A binder for this site has to satisfy two kinds of surface at once. The target, the zinc finger CGNR domain-containing protein from Tsukamurella, presents aromatic and small residues on helices, and these call for close nonpolar contact. Lysine, arginine and aspartate side chains stand around them and call for partners of opposite charge. A side chain that suits one neighbour can therefore offend the next. The binder studied here was a nanobody. Structures and outcomes alike were computed, not measured: each effect came from comparing how a structure prediction model rated the interfaces.

Target sequence: MFSYDTKSALASAAELVNTAPDATTGRLERLPDEAALRDFVARWGWTGPIPIRPDELDRVYAVRALLRELWDSAADEARAVSLINRMLREAHVLPQLARHDDWPYHLHGWSDETPIAERFLAEPAMGLVDMVRADALDRLRVCSAPDCAGVLVDFTRNSSRRYCDDGCNNRLNVAAYRARRA

Starting nanobody: QVQLQESGGGLVQAGGSLRLSCAASERTLSEYSVGWFRQGPGKEREFAAAIVDDGDNAYYADSVKGRFTISRDNDKNTVYLQMNSLKPDDTAVYYCAAVRYVFPDGLRRPESYDYWGQGTQVTVSS

Co-folded model of the target and the binder:
């Protein structure tokens, strides 16, 4: 299967896409300011210093849009690969062997000086290389819930995840329950 | 939604051992990273150990390294915390928690976890 680093990188990218106003039924910009960006980054537990430049939020919005385009193109392998290669170039990916506490050494594509927007390009791009090499782009999905454009990556053993979060799945289950009782 | 239930707590003498279990009822824990946190009397909840979703990588707080071992049994949908060489300072309510993914440093932070058990008391007598 895939390493935890690949899974967490792609999960964080999907969650970033899902912060956009039109990604979920909530229609809210979930990264309205720098404070929200810092909270989002802190939730994921990034290692070391996390540089945030002037205009970093606008750069993150641009990265988020590129990631959305990748998800929307996942069924077109040639297009998806073109976008992934663009991500690798724009982030200036420099693979590094790194260790966090007692974790084994692993590969990642950024340094302590890399600003957060570039990390959101580099980390997912490295994980997406693994996905392409494993013929697994079909695990990049748009949520199956009606009226939801949220995205997900499915790392379940049986390839069964179809909803961007448990709330969308639960809403559909409640609707099906009510329909059976009507 | 993931419902977690801890078990295996109790009273033990210093130097003794206990094994805590964290079981899930509605979702497979193999898809989640699981952390153990503890809260001693008058203290804030603190990180003890975590295991990531593939079961091969584990993290430990410095205060428990070498004494505690976290493990996963996917067939039983259960995560275990084996606690050896227990000390009175290990007395606490122990909680398991689950999240699909965070980066490794986030595994130490209670705020990173989406689902929590109700806790099990461990009391270590002198």
């Amino acid at each position: 299967m895939f390493s935890y680093d690949t899974k967490s990188a792609l999960a964080s990218a999907a969650e970033l896409v899902n912060t956009a106003p039109d990604a979920t039924t909530g229609r809210l910009e979930r990264l309205p300011d720098e404070a929200a960006l810092r909270d989002f980054v802190a939730r994921w537990g990034w290692t070391g210093p996390i540089p945030i430049r002037p205009d970093e939020l606008d750069r993150v919005y641009a990265v988020r849009a590129l990631l959305r385009e990748l998800w929307d193109s996942a069924a077109d392998e040639a297009r998806a690969v073109s976008l992934i290669n663009r991500m690798l170039r724009e982030a200036h990916v420099l693979p590094q062997l790194a260790r966090h506490d007692d974790w084994p050494y692993h590969l990642h594509g950024w340094s302590d000086e890399t600003p957060i927007a570039e990390r959101f390009l580099a980390e997912p791009a490295m994980g997406l290389v693994d996905m392409v090499r494993a013929d697994a782009l079909d695990r990049l999905r748009v949520c199956s819930a009606p009226d939801c454009a949220g995205v997900l990556v499915d790392f379940t053993r049986n390839s069964s995840r179809r909803y961007c979060d448990d709330g969308c799945n639960n809403r559909l289950n409640v609707a099906a329950y009510r329909a059976r009782r009507a | 939604q993931v419902q977690l239930q801890e078990s295996g707590g109790g009273l033990v003498q210093a130097g003794g051992s206990l094994r805590l279990s964290c079981a899930a009822s509605e979702r497979t824990l193999s898809e989640y990273s699981v952390g153990w946190f503890r809260q001693g009397p008058g203290k804030e909840r603190e990180f003890a150990a975590a295991i990531v979703d593939d079961g091969d990588n584990a993290y430990y707080a410095d205060s428990v390294k070498g004494r505690f071992t976290i493990s996963r049994d996917n067939d039983k949908n259960t995560v275990y915390l084996q606690m050896n060489s227990l000390k009175p300072d290990d007395t606490a309510v122990y909680y398991c928690a689950a999240v699909r993914y965070v980066f490794p440093d986030g595994l130490r932070r209670p705020e990173s976890y989406d689902y929590w058990g109700q806790g099990t008391q461990v009391t270590v007598s002198s």

Both chains are numbered sequentially from their first residue, so the nanobody numbers follow no antibody scheme. On the target, Y4, K7, S8 and A11 lie on one helical stretch and R43 and W44 on another, while F155, T156, R157, R161 and D165 come from loops. The starting nanobody met them mainly through CDR3, with help from CDR1 and CDR2.

### Round 1: S30D, Y101F and F103P

With S30D in CDR1 and Y101F and F103P in CDR3, the nanobody was predicted to bind more weakly than the starting design, which remained the working design. S30 had no steady partner, and D30 only grazed the target's R157. F101 kept its ring but lost contact with the target's Y4 and W44. P103 touched W44 alone, where F103 had also reached S8, S12 and W46 and formed a backbone hydrogen bond with W44. Proline's smaller size may have contributed, but the three effects cannot be separated.

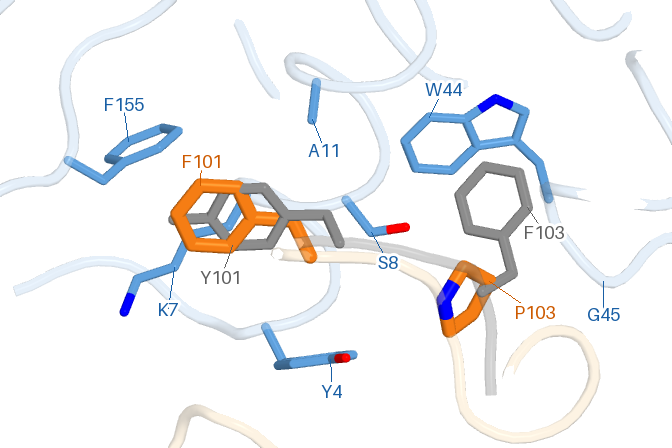
Y101F and F103P near target residues Y4, K7, S8, A11, W44, G45 and F155, with the old side chains in gray, the new ones in orange and the target's in blue. Only one of the repeated predictions is pictured each time, with dashes for its possible hydrogen bonds; a bond that most other predictions lack is treated as absent in the text.

### Round 2: F103P, L107A and Y115F

Three CDR3 replacements, F103P, L107A and Y115F, were made together, and the modelled interface deteriorated; the starting design was kept. P103 again touched only the target's W44. A107 lost the contact that L107 had made with the target's W103, and F115, which has no hydroxyl, lost the hydrogen bond from Y115 to D166. The neighbouring Y101 also came away from Y4 and W44. Smaller or less polar side chains probably left partners unmet, though no single replacement can be blamed.

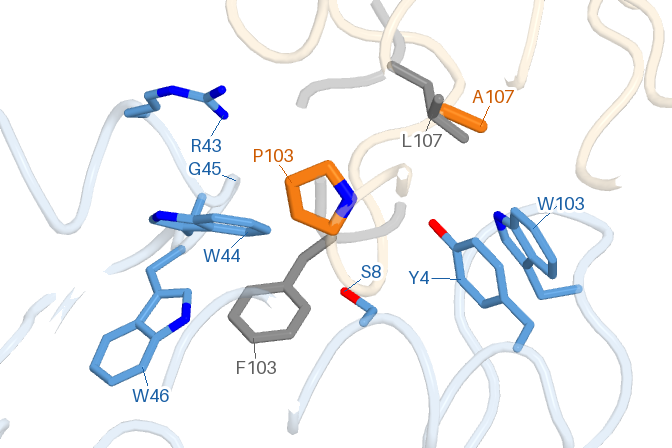
F103P and L107A beside target residues Y4, S8, R43, W44, G45, W46 and W103.

### Round 3: S30D, E31D and Y101F

For S30D and E31D in CDR1 with Y101F in CDR3, predicted affinity rose, and all three replacements entered the working design. D30 now packed against the target's T156 and R157 and formed a salt bridge with R157. D31 still lay on T156, although close to the like-charged D154. F101 gave up W44 but held Y4, K7, S8, A11 and F155. The new pairing of opposite charges at R157 is a plausible source of the gain, but the trio was not taken apart.

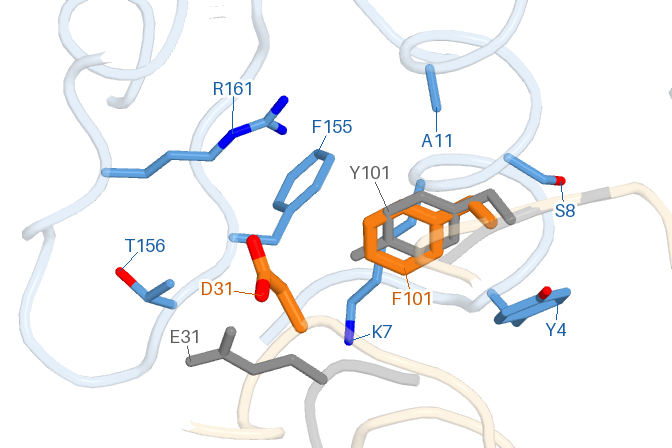
Y101F and E31D with target residues Y4, K7, S8, A11, F155, T156 and R161.

### Round 4: S33A, F101L and Y115S

S33A in CDR1 was combined with F101L and Y115S in CDR3, and computed binding went down by a large margin, so the working design stayed as it was. The nanobody shifted on the target. A33 lost the hydrogen bond of S33 to Y4, S115 lost that of Y115 to D166, and the salt bridge from D30 to R157 broke. L101 still met Y4 and K7 but no longer S8, A11 or F155. Leucine has no aromatic ring, which may have made it a poorer match for this patch.

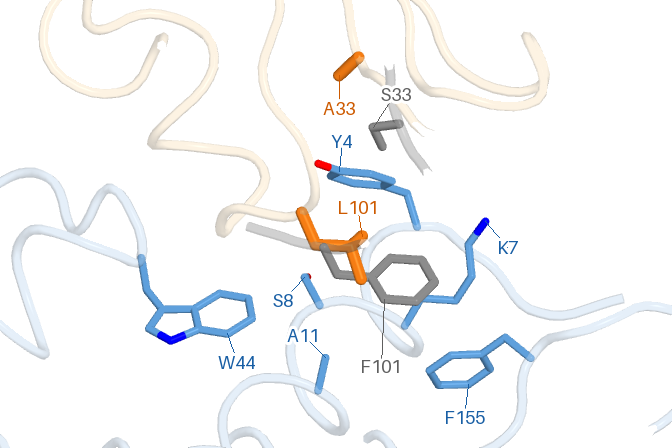
F101L and S33A near target residues Y4, K7, S8, A11, W44 and F155.

### Round 5: N57S, V102I and D105P

The set N57S in CDR2 with V102I and D105P in CDR3 was predicted to bind far more weakly, and it was not carried forward. In the working design, N57 lay against the target's W103, V102 packed on W44 while its backbone bonded to Y4, and D105 rested on T47 near the like-charged D101. The model could not place the variant reliably, so its new contacts cannot be read. They do not explain which replacement did the damage.

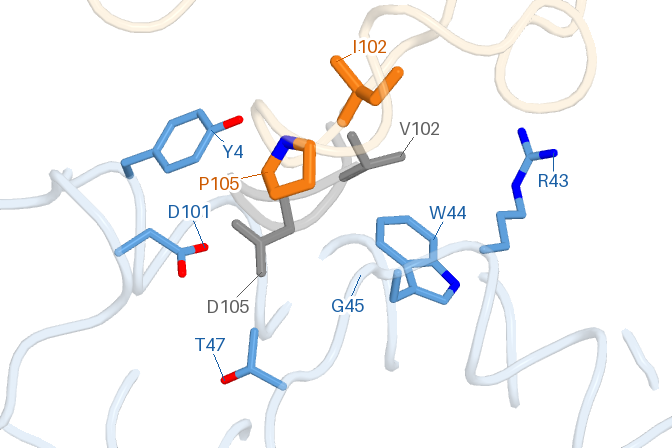
V102I and D105P beside target residues Y4, R43, W44, G45, T47 and D101.

### Round 6: L107N and Y115N

When L107N and Y115N were introduced together in CDR3, predicted affinity fell steeply, and the working design was left unchanged. L107 had packed against the target's Y4, and Y115 had formed a hydrogen bond to D166. No trustworthy placement emerged for either asparagine. At 107, a polar side chain had taken over from a nonpolar one, which probably suited the ring of Y4 less well; the share owed to position 115 is unknown.

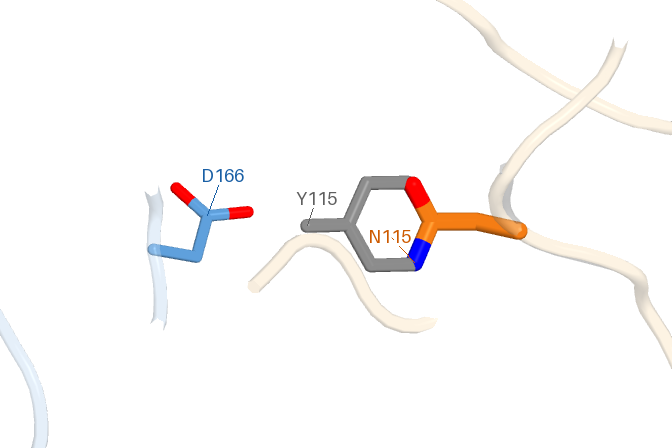
Y115N near target residue D166, with the variant laid onto the earlier design's pose.

### Round 7: D53W, Y59S and Y115T

D53W and Y59S in CDR2 were joined by Y115T in CDR3; the modelled interface deteriorated badly, and the working design stood. D53 had paired its negative charge with the target's K7, Y59 had packed against W103, and Y115 had bonded to D166. The variant's position on the target was too uncertain to show what replaced these contacts. Tryptophan carries no charge to offer K7, a likely part of the loss, though the other two replacements may have added to it.

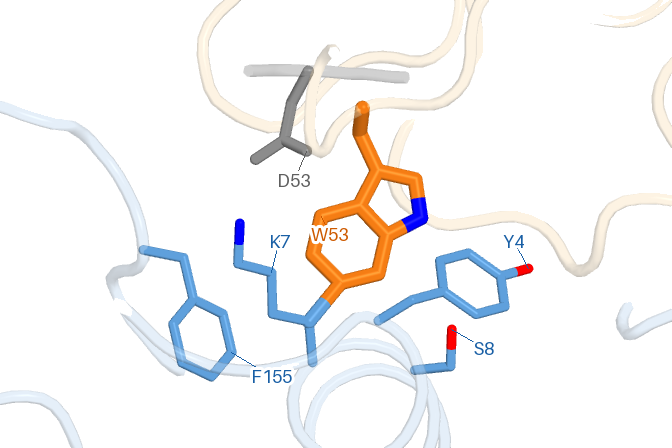
D53W with target residues Y4, K7, S8 and F155.

### Round 8: D30E, S33T and F103S

With D30E and S33T in CDR1 and F103S in CDR3, computed binding dropped greatly, and none of the three was kept. D30 had bridged to the target's R157, S33 had bonded to Y4, and F103 had packed on S8, W44, G45 and W46. The predicted placement was again unreliable. Glutamate kept the charge and threonine the hydroxyl, whereas serine put a small polar group where a nonpolar ring had faced W44. That change may have mattered most, but it was never tested alone.

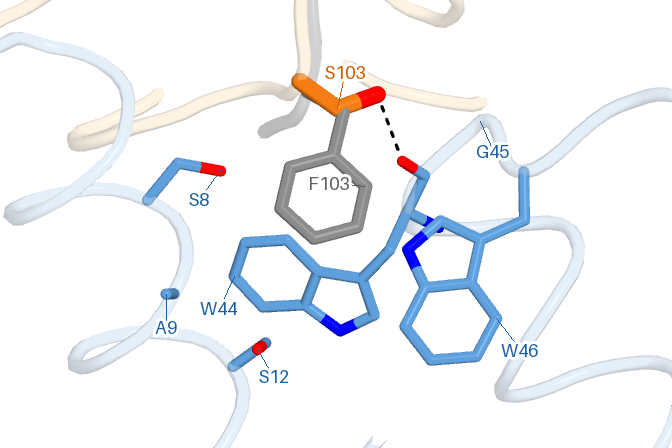
F103S beside target residues S8, A9, S12, W44, G45 and W46.

### Round 9: R100W and D114M

Two charged CDR3 residues were exchanged for uncharged ones, R100W and D114M. The pair was predicted to bind much more weakly, and the working design was retained. R100 had formed a salt bridge with the target's D166 while packing on R161, despite the like charge there. D114 had formed one with R43. The model gave no dependable position for the new side chains. Neither tryptophan nor methionine can replace a salt bridge, which probably accounts for some of the fall.

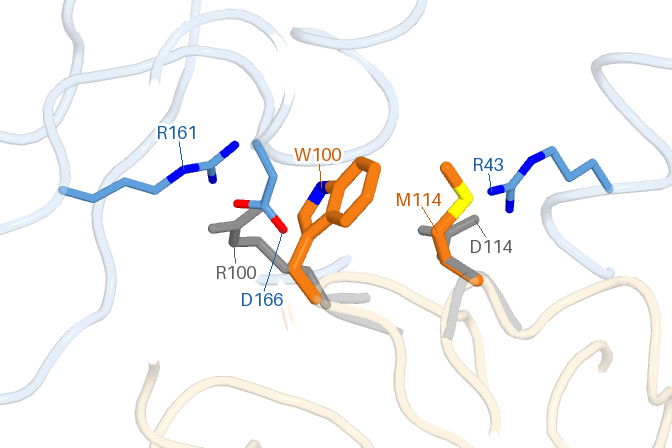
R100W and D114M near target residues R43, R161 and D166, with the variant laid onto the earlier design's pose.

### Round 10: S33A, F103P and S112N

S33A in CDR1 was tried with F103P and S112N in CDR3; the modelled interface improved, and all three became part of the working design. A33 merely brushed the target's Y4, without the hydrogen bond of S33. P103 kept only W44 from the wider contacts of F103. N112, however, gained a backbone hydrogen bond to R43, and the backbones of V2 and F101 gained bonds to D166 and S8. These bonds may have offset the losses, but the contacts do not settle which replacement helped.

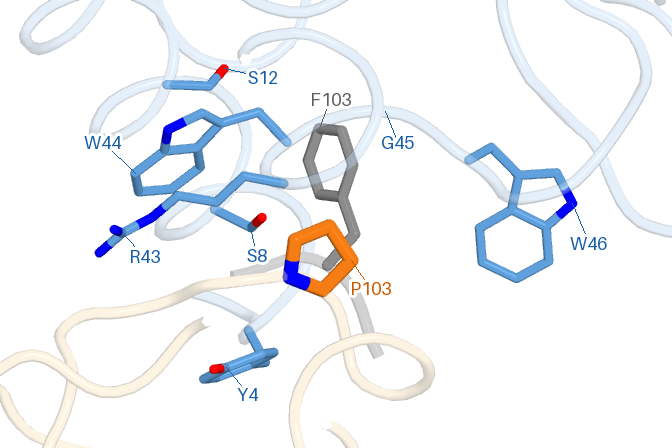
F103P with target residues Y4, S8, S12, R43, W44, G45 and W46.

### Round 11: R27H and D53E

Under R27H in CDR1 and D53E in CDR2, predicted affinity fell by a wide margin, and the working design did not change. H27 made no steady contact, so the salt bridge from R27 to the target's D166 was gone. E53 rested on Y4 and no longer bridged to K7. Glutamate has the same charge as aspartate but is longer, and that extra length may have fitted K7 poorly. The two lost bridges cannot be weighed separately.

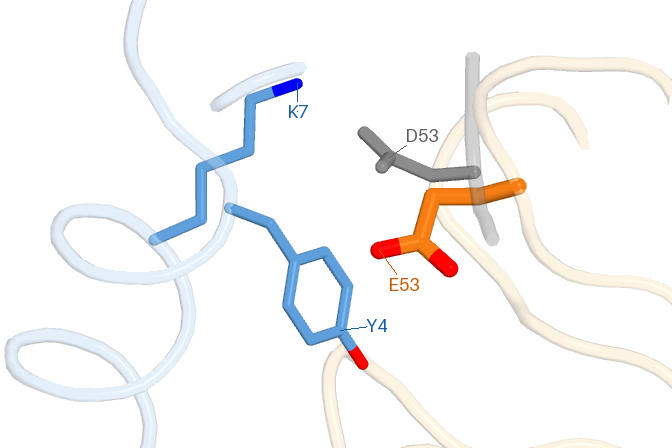
D53E near target residues Y4 and K7.

### Round 12: R27Y, D30T and Y115M

R27Y and D30T in CDR1, together with Y115M in CDR3, gave a nanobody predicted to bind far more weakly, so the working design was kept. Its pose shifted. Y27 only grazed the target's N169 in place of the salt bridge with D166, T30 lost every contact with R157, and M115 lost the hydrogen bond to D166. The framework residue D75 also lost its salt bridge with R157. Removing charge at both 27 and 30 probably weakened the hold on these loops.

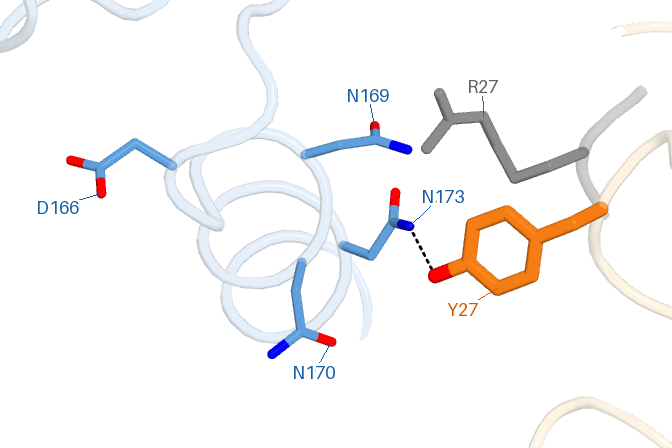
R27Y beside target residues D166, N169, N170 and N173.

### Round 13: Y32H and V52I

Y32H in CDR1 and V52I in CDR2 were made as a pair; computed binding went up, and both joined the working design. H32 lost the hydrogen bond that Y32 had made to the target's D166, and Y115 lost its bond there too. I52 packed on Y4 as V52 had done, D53 now touched Y4 as well, and R100 formed a salt bridge with D165. Isoleucine is slightly larger than valine and may have given Y4 more nonpolar surface, but the pair was not separated.

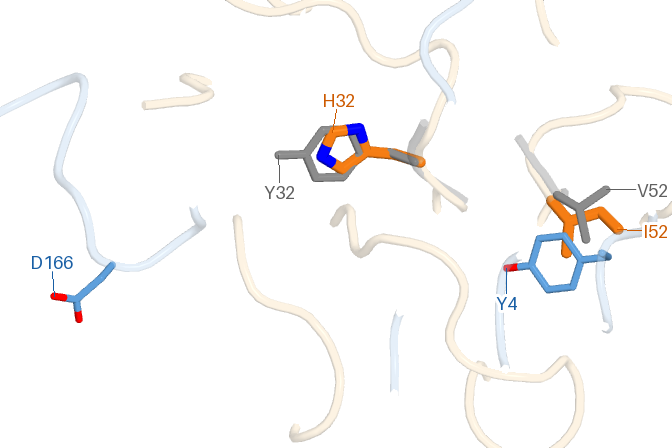
V52I and Y32H with target residues Y4 and D166.

### Round 14: D31A, V102Y and R109Q

D31A in CDR1 and V102Y and R109Q in CDR3 were introduced together, and the modelled interface deteriorated severely; the working design remained in place. D31 had packed on the target's T156, V102 had lain against R43 and W44 with a backbone bond to Y4, and the side chain of R109 had bonded to the backbone of A42. The variant could not be placed with confidence. Tyrosine is much bulkier than valine and may not have fitted at 102, though this remains one suspect among three.

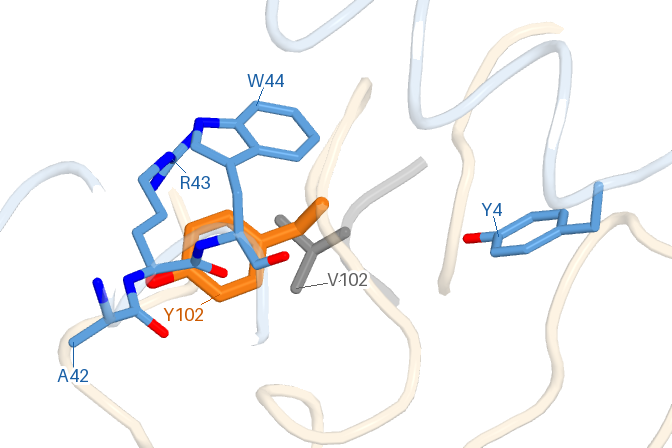
V102Y near target residues Y4, A42, R43 and W44, with the variant laid onto the earlier design's pose.

### Round 15: D53I and P103R

For D53I in CDR2 with P103R in CDR3, predicted affinity dropped sharply, and the working design was unaltered. R103 made more contacts than P103: it packed on the target's W44, G45 and W46, formed a backbone hydrogen bond with W44 and bridged to E123. I53, by contrast, hardly met K7 and lost the salt bridge of D53. Uncharged isoleucine cannot restore that pairing, which may explain why the new contacts at 103 did not rescue the design.

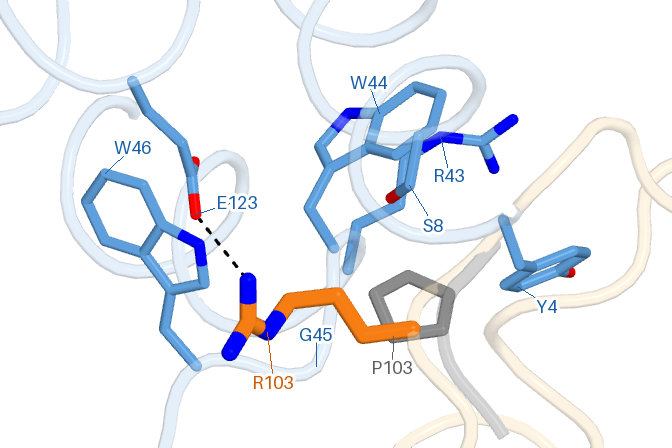
P103R beside target residues Y4, S8, R43, W44, G45, W46 and E123.

### Round 16: I52T and P103Y

I52T in CDR2 and P103Y in CDR3 were combined, and the result was predicted to bind far more weakly than the working design, which was kept. Y103 packed on the target's S8, W44, G45 and W46 and formed a backbone bond with W44. T52 touched Y4 and W103. Yet the nanobody shifted, and R100 lost its salt bridge with D165, as did the backbone of F101 its bond to S8. Threonine is more polar than isoleucine and perhaps suited Y4 less, but the larger side chain at 103 may equally have caused the shift.

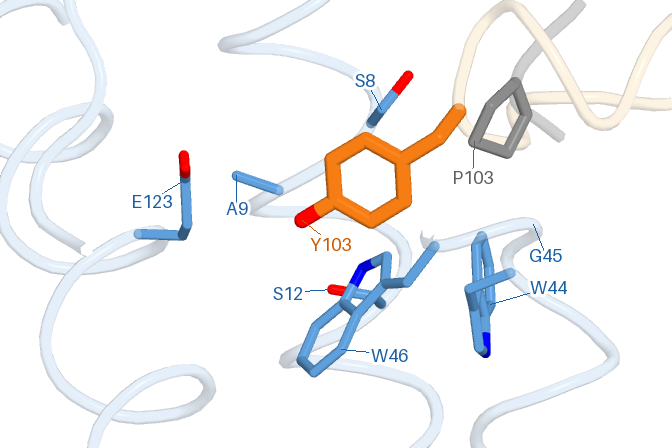
P103Y with target residues S8, A9, S12, W44, G45, W46 and E123.

### The resulting design

The best design overall was the one that emerged from round 13. It carried S30D, E31D, Y32H, S33A, V52I, Y101F, F103P and S112N, and its predicted affinity was far higher than that of the starting nanobody.

Final nanobody: QVQLQESGGGLVQAGGSLRLSCAASERTLDDHAVGWFRQGPGKEREFAAAIIDDGDNAYYADSVKGRFTISRDNDKNTVYLQMNSLKPDDTAVYYCAAVRFVPPDGLRRPENYDYWGQGTQVTVSS

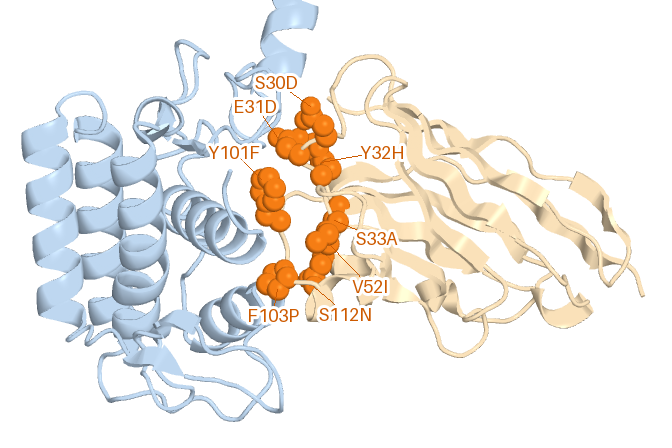
The whole final complex, with the target in pale blue, the binder in pale orange and the side chains that differ from the start as orange spheres.

### What this target wants from a binder

The predictions favor an aromatic side chain at binder position 101, where F101 met the target's Y4, K7, S8, A11 and F155; leucine there belonged to a much weaker set. Position 52 seems to want a nonpolar, branched side chain against Y4, with isoleucine preferred to threonine. V102 is best left alone, since both larger replacements, isoleucine and tyrosine, came in sets that fell far.

Charge needs equal care. Aspartate at 53 faced K7, and tryptophan, glutamate and isoleucine all accompanied large losses, so both the charge and the short length appear to matter. Aspartate at 30 suited R157, while glutamate and threonine did not hold up in their sets. D114 opposite R43, and R100 near D165 and D166, also look worth keeping, as does R27, although its salt bridge is absent from the final interface. Y115 could bond to D165 or D166, and every replacement tried there belonged to a weaker design.

Position 103 carries the most doubt. Proline sat in two weaker sets and one stronger one, while serine, arginine and tyrosine appeared only in much weaker sets. Proline is thus favored in the final setting, but not proven in isolation. The same caution applies to H32, A33 and N112, which were accepted only in company.

The predictions advise against removing charge opposite K7, R43 or R157, against placing polar groups where Y4 or W44 wants nonpolar contact, and against judging a replacement by added contacts alone: R103 and Y103 both touched more of the target, in designs predicted to bind far more weakly.